Mutations in a nanobody against an excisionase-family DNA-binding protein

The target was the DNA binding domain-containing protein of the excisionase family from Sulfitobacter delicatus.

Target sequence: MLSATEAADLLEITQQALDERRRAALILGVRVGEKWRYPALQFRNGRPLPRLDEVLAAHHGVNGWVILDSIMAKDTALGDRSILMLLEEEDDELLDRVIRELEDQFAP

Starting nanobody, numbered sequentially along the chain: QVQLQESGGGLVQAGGSLRLSCAASGNISGISFMGWYRQAPGKEREFVAGITRRNKIYADSVKGRFTISRDNAKNTVYLQMNSLKPEDTAVYYCAAYDRDLVILYWGQGTQVTVSS

Computed backbone of the complex, before any changes:
């Protein structure tokens, strides 16, 4: 877990810019006490994983811990891979299917 | 290289409605999100609403009153603001996120004033 300072430094943006992105579901943040923490696993080479924003948006703004659990959970329908692994592998076809399923699962 | 042009702001009485528009132009192929933030005098800029290709996101303070929509042919997003309150008074900024460049672009802002 990265602090807001660490995440902002990694992305080379201000903490205000980081907060703005988190609120728009462009970056995953989780609440620990009264502070925001940022899972480092969403970043590669100083950038968010490709298509992370689509996966986050599909959760419709639910609690960040629910999202973190959702993307890390291994699924037999995915060959015992997680959504996080699909993002890392850039498996676009399977990601498209999973994103549609997430939108249905988390629909308001 | 993305330009955002806002329109539709103005003065309205409490309970009234306004519709904001934001047109995007330039190198928009990487834009995955468009939305609205607002900043009242003496406050930090806060998120209002956003739209992706398939999803909409609202701040709790505007749910049920504001509706975001998109016209893909015009590369334009709209914010329909109903049941306006004096606390909605702010400069409203359009924002667009390019996920390939990891850049959040900003418009110039449009003033919305809600009188009691």
């Amino acid at each position: 877990m990265l602090s807001a300072t660490e995440a902002a430094d990694l992305l080379e943006i201000t903490q205000q810019a980081l907060d703005e992105r988190r609120r728009a579901a462009l970056i995953l943040g989780v609440r620990v006490g009264e502070k925001w923490r940022y899972p480092a696993l969403q970043f590669r080479n100083g950038r968010p994983l490709p298509r992370l924003d689509e996966v986050l948006a599909a959760h419709h703004g639910v609690n960040g811990w629910v999202i973190l659990d959702s993307i890390m959970a291994k699924d037999t329908a995915l060959g015992d891979r997680s959504i996080l692994m699909l993002l890392e592998e850039e498996d676009d076809e399977l990601l498209d299917r999973v994103i549609r399923e997430l939108e249905d699962q988390f629909a308001p | 290289q993305v330009q955002l042009q806002e329109s539709g702001g103005g003065l309205v009485q409490a309970g009234g409605s306004l519709r904001l528009s934001c047109a995007a132009s330039g190198n928009i192929s990487g834009i995955s999100f468009m939305g609205w933030y607002r900043q009242a005098p003496g406050k930090e800029r806060e998120f209002v609403a956003g739209i992706t290709r398939r999803n909409k996101i609202y701040a709790d303070s505007v749910k049920g009153r504001f509706t975001i929509s998109r016209d893909n042919a015009k590369n334009t997003v709209y914010l329909q603001m109903n049941s306006l309150k004096p606390e909605d008074t702010a400069v409203y900024y359009c924002a667009a996120y390019d996920r390939d460049l990891v850049i959040l672009y900003w418009g110039q802002g449009t003033q919305v004033t809600v009188s009691s």

The structures and binding effects that follow may be plausible, but all were computed and none was measured.

1. We began with Arg54Tyr/Leu104Asp, a large predicted loss against the starting design. In CDR2, binder Arg54 had rested against target Arg100 and Glu103, forming a salt bridge with the latter. In CDR3, Leu104 had only grazed target Arg21 and Leu26. The variant could not be placed reliably on the target, and neither mutation could be singled out as the cause.

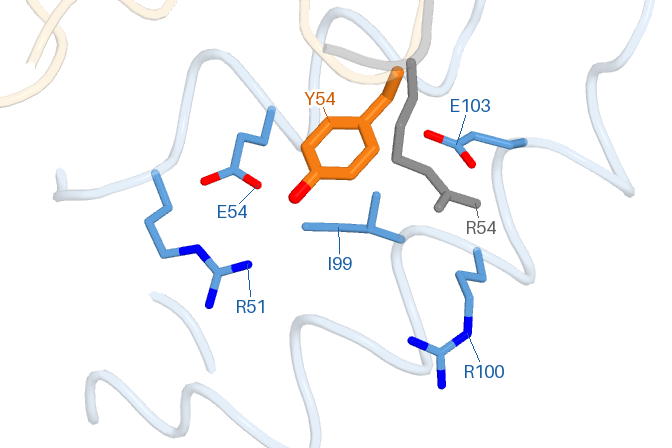
Arg54Tyr laid onto the earlier pose near target Arg100 and Glu103, with the old side chain gray, the new one orange and target residues blue. Only one of the repeated predictions is pictured each time, with dashes for its possible hydrogen bonds; only those that persist from model to model count as bonds in the text.

2. Arg54Lys, on its own, was expected to hurt badly. Lysine kept the positive charge that had paired with target Glu103, though without arginine's flat, multiply hydrogen-bonding tip. No trustworthy pose emerged, so there were no new contacts to explain the drop. Perhaps the starting arrangement was easily upset.

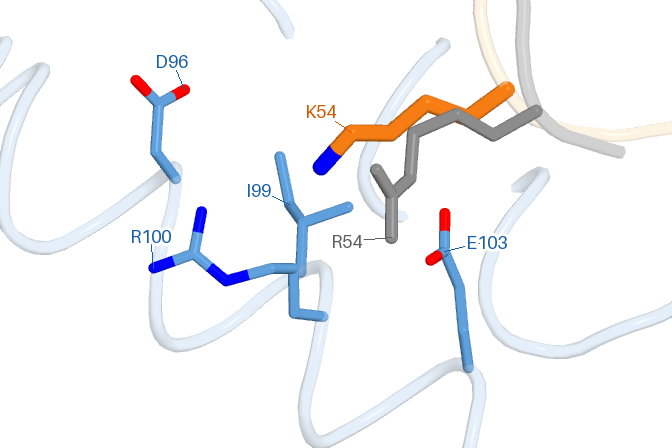
Arg54Lys near target Ile99, Arg100 and Glu103.

3. Ile57Tyr/Arg99Phe brought a steep predicted loss. Binder Ile57, in CDR2, had brushed target Ala24 and Ala25. Arg99, in CDR3, had formed salt bridges with target Asp53 and Glu54, while lying near the like-charged Arg51. With aromatic rings at both positions the pose became uncertain, and we could not separate their effects.

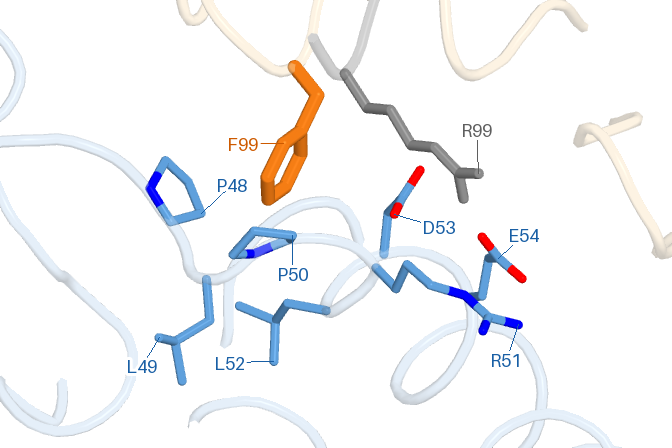
Arg99Phe near target Arg51, Asp53 and Glu54.

4. Phe33Trp, in CDR1, gave a predicted gain and became the incumbent. Like the phenylalanine before it, the tryptophan lay against target Ala24 and Leu26. Its broader ring probably covered this nonpolar patch more fully. Elsewhere, binder Arg99 stopped packing against target Glu54, but the variant still came out ahead.

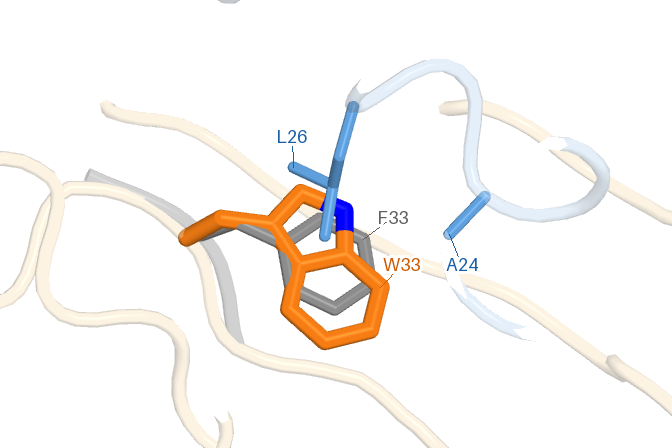
Phe33Trp beside target Ala24 and Leu26.

5. With Leu101Met, in CDR3, predicted binding was essentially unchanged. Leucine and methionine alike only skimmed target Arg47, so exchanging one greasy side chain for another at this peripheral spot presumably mattered little. The incumbent stayed.

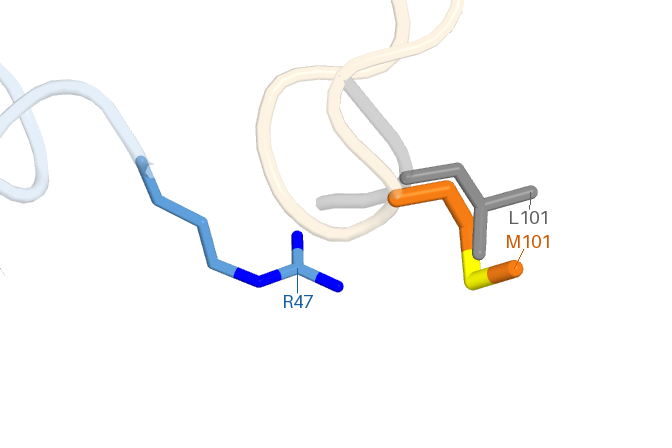
Leu101Met beside target Arg47.

6. Next door, Val102Asp was predicted to be neutral. The binder's valine had sat against target Arg47 and Pro48. Aspartate kept the Arg47 contact, let go of Pro48 and formed a salt bridge with target Arg21. The new charge pair may simply have offset the lost packing and the cost of pulling a carboxylate from water. We kept valine.

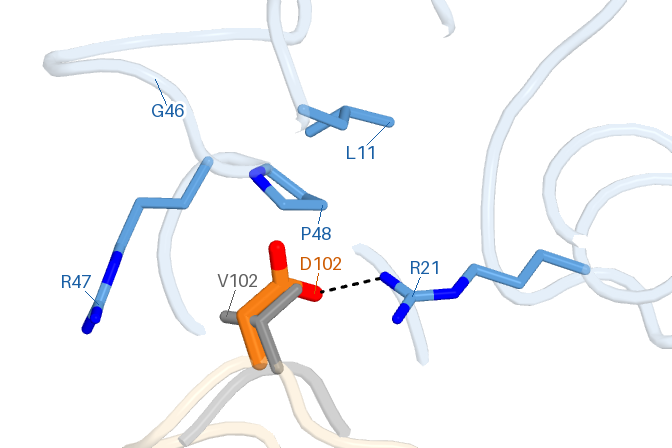
Val102Asp near target Arg21, Arg47 and Pro48.

7. Thr52Val/Asp100Arg was expected to help, and both mutations were carried forward. In CDR2, Thr52 had lightly touched target Ala57, and valine, similar in shape but lacking the hydroxyl, also grazed Asp53 and Glu54. In CDR3, Asp100 had hydrogen-bonded through its backbone to target Arg47, which the arginine merely brushed.

Other contacts shifted too. Binder Trp33 gained a hydrogen bond to the backbone of target Ala24, and binder Arg53 settled against target Glu54, though near the positive Arg51. Binder Arg54 moved away from target Arg100, and binder Asn55 lost its hydrogen bond to target His60. The benefit may have come from this resettling, but neither mutation could claim it alone.

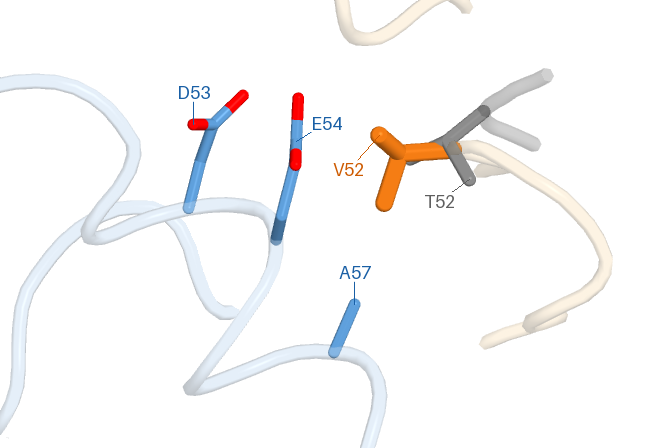
Thr52Val near target Asp53, Glu54 and Ala57.

8. A large predicted loss followed from Val52Thr/Tyr97Phe. This variant restored the hydroxyl at binder position 52 and removed one from Tyr97, a CDR3 residue that had lain against target Leu26 and Asp53. No reliable pose remained. Earlier designs had held a pose with Thr52, which cast some suspicion on Phe97 without isolating it.

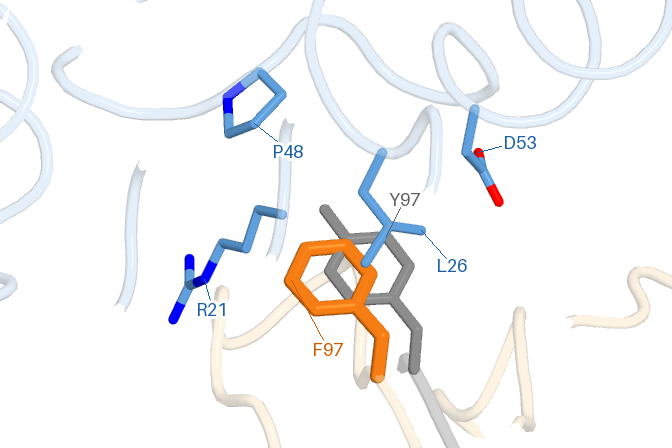
Tyr97Phe near target Leu26 and Asp53.

9. Arg54Asn made no appreciable difference to predicted binding and was not adopted. In the incumbent, binder Arg54 had formed salt bridges with target Glu103 and Asp104 and a hydrogen bond to the Glu103 backbone. Asparagine made no lasting contact, while binder Arg99 gained a salt bridge to target Asp53, possibly in compensation. So arginine was dispensable here, although lysine had fared so poorly in the starting design. The contacts did not resolve that contrast.

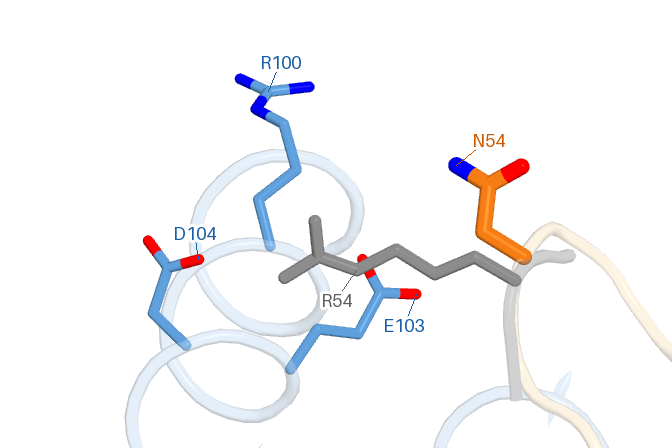
Arg54Asn near target Arg100, Glu103 and Asp104.

10. Arg99Tyr was another predicted draw, leaving the incumbent in place. The binder's arginine had paired with target Glu54 while pressing against the like-charged Arg51. Tyrosine kept the packing on Arg51 and shed both the attraction and the repulsion, which may have roughly cancelled.

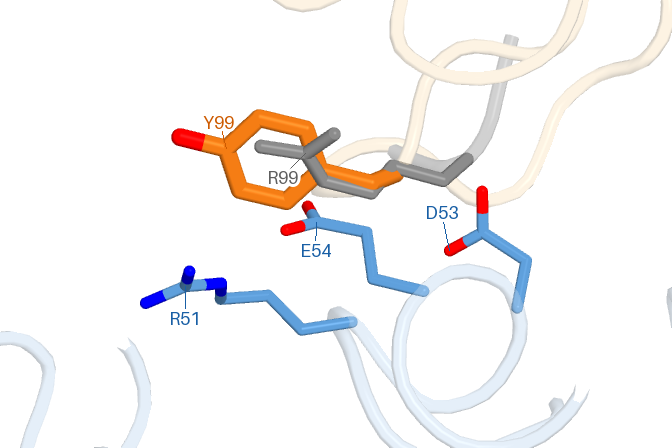
Arg99Tyr near target Arg51, Asp53 and Glu54.

11. Val52Asn was expected to hurt severely. Asparagine grazed the same target residues as valine, Asp53, Glu54 and Ala57, but the surroundings changed. Binder Trp33 lost its hydrogen bond to target Ala24, binder Arg53 came off target Glu54 and Ile99, and binder Arg54 approached the like-charged target Arg100. New bonds from binder Arg99 to target Asp53 and from the binder's Val102 backbone to target Arg21 did not make up for it. A small nonpolar residue here probably helped seat the neighboring loops.

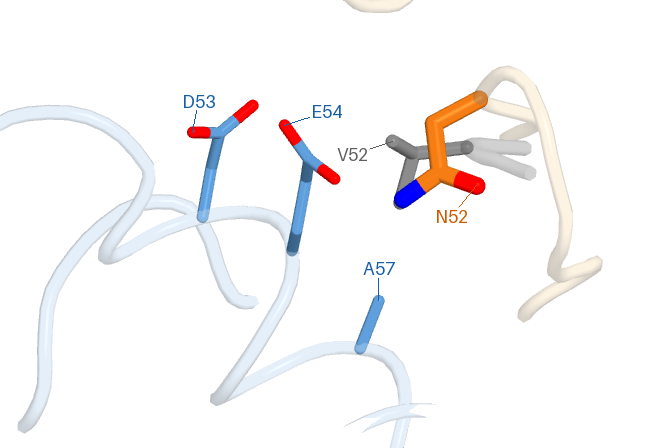
Val52Asn near target Asp53, Glu54 and Ala57.

12. For Ile57Tyr/Tyr97Ser, the predicted loss was large. In the incumbent, binder Ile57 had nestled against target Ala25 and Ala57, and Tyr97 against target Leu26 and Asp53. The variant added bulk at the first site, removed a ring at the second, and had no dependable pose. Crowding or lost packing could have been responsible, since Tyr57 again came with a partner mutation.

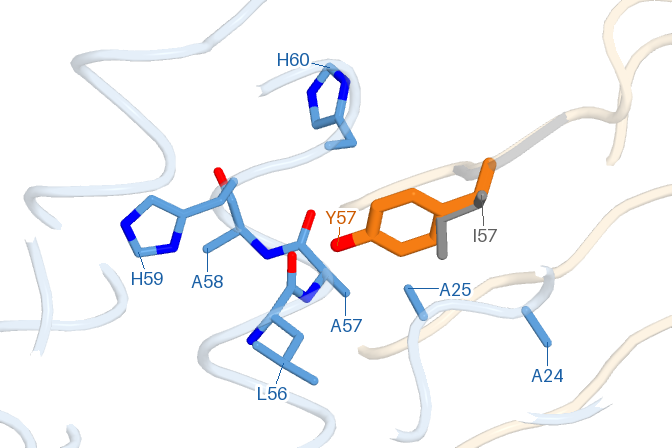
Ile57Tyr laid onto the earlier pose near target Ala24, Ala25, Ala57 and His60.

13. Ile57Pro produced a clear predicted loss. Proline did not maintain isoleucine's contacts with target Ala25 and Ala57, and binder Trp33 lost its hydrogen bond to the target's Ala24 backbone. Isoleucine apparently fitted these alanines well, although proline's constraint on the backbone could also have contributed.

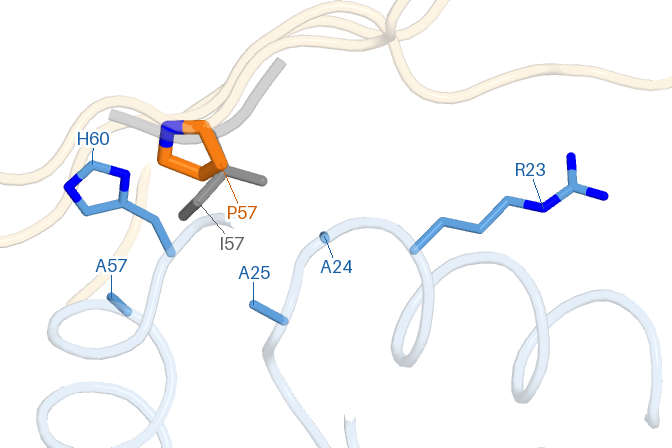
Ile57Pro near target Ala24, Ala25 and Ala57.

14. Ser32Thr, in CDR1, was expected to hurt. Serine and threonine both hydrogen-bonded to target Asp53, so the contacts offered no explanation. The extra methyl group may have been awkward to accommodate, and serine stayed.

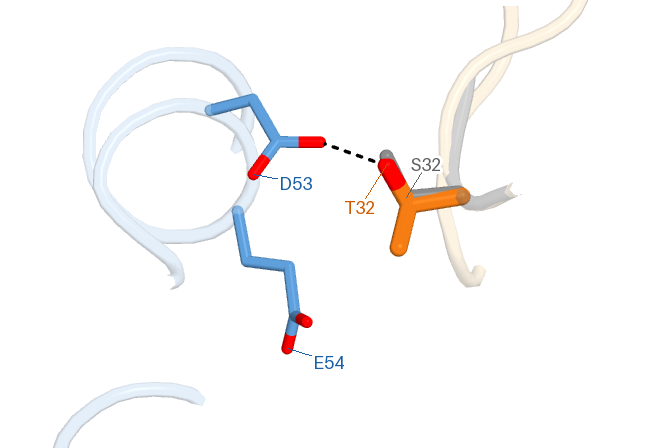
Ser32Thr beside target Asp53 and Glu54.

15. Arg53His, in CDR2, left predicted binding about level and was set aside. The binder's arginine had packed against target Glu54 and Ile99 and formed a salt bridge with Glu103, at the price of lying near Arg51. Histidine avoided that repulsion and both touched and hydrogen-bonded to Glu54. It gave up the other contacts, however, and binder Arg54 lost its bond to the target's Glu103 backbone. It looked like an even trade.

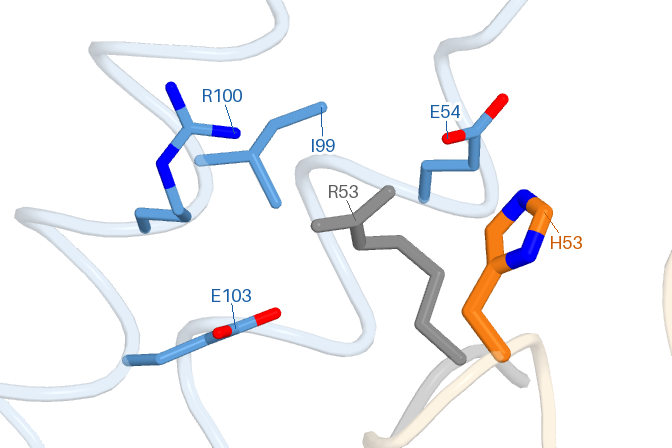
Arg53His near target Glu54, Ile99 and Glu103.

16. Val102Ala delivered a predicted gain and became the incumbent. Alanine still packed against target Arg47 and Pro48. Meanwhile, binder Arg99 gained a backbone-to-backbone hydrogen bond with target Arg51, and binder Arg100 came to rest against that same residue despite their like charges. The smaller side chain may have let CDR3 settle closer.

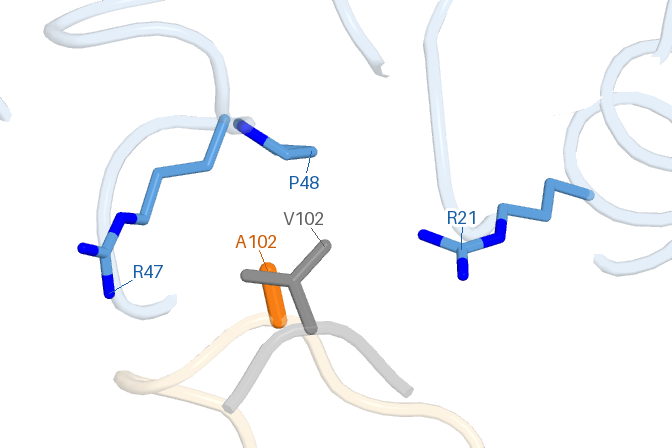
Val102Ala near target Arg21, Arg47 and Pro48.

The best design overall carried Phe33Trp/Thr52Val/Asp100Arg/Val102Ala. It showed a large predicted gain over the start, with a confidently modelled interface.

Final sequence: QVQLQESGGGLVQAGGSLRLSCAASGNISGISWMGWYRQAPGKEREFVAGIVRRNKIYADSVKGRFTISRDNAKNTVYLQMNSLKPEDTAVYYCAAYDRRLAILYWGQGTQVTVSS

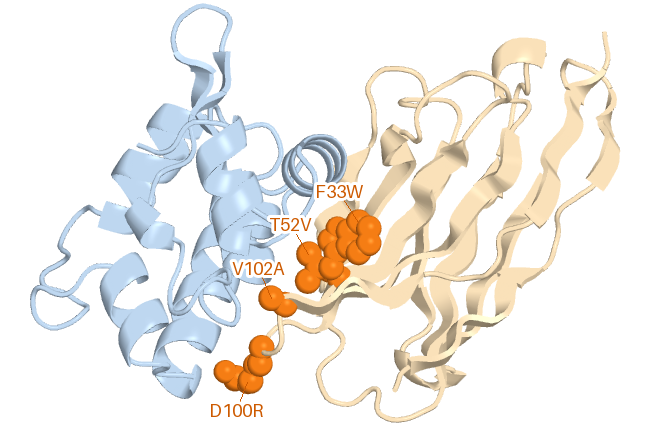
The final complex, with the target pale blue, the binder pale orange and the side chains that differ from the start as orange spheres.

So what did this target want? The predictions favored nonpolar coverage of its patch around Ala24, Leu26 and Ala57. On the binder, that meant a broad aromatic ring at 33, valine at 52 and isoleucine at 57, with Tyr97 and Leu104 lying against target Leu26. They also favored a small residue at binder position 102, facing target Arg47 and Pro48, and serine at 32 to hydrogen-bond with target Asp53. Framework residues Tyr37 and Phe47 contacted target Glu20, Arg23 and Ala24, but were never varied.

Around that patch, binder arginines met the target's acids: Arg53 reached Glu103, Arg54 reached Glu103 and Asp104, Arg99 reached Glu54, and Arg100 reached Glu90 and Asp92. Yet the arginines at 53, 54 and 99 could each be replaced by a particular uncharged residue at little predicted cost, and adding a salt bridge at 102 brought no benefit.

The predictions argued against asparagine at binder position 52, proline at 57, threonine at 32 and, at least in the starting design, lysine at 54. Tyrosine at 57 and replacements of Tyr97 deserved caution, though they were seen only in double mutants. Overall, the predictions favored a close fit over additional charge pairs.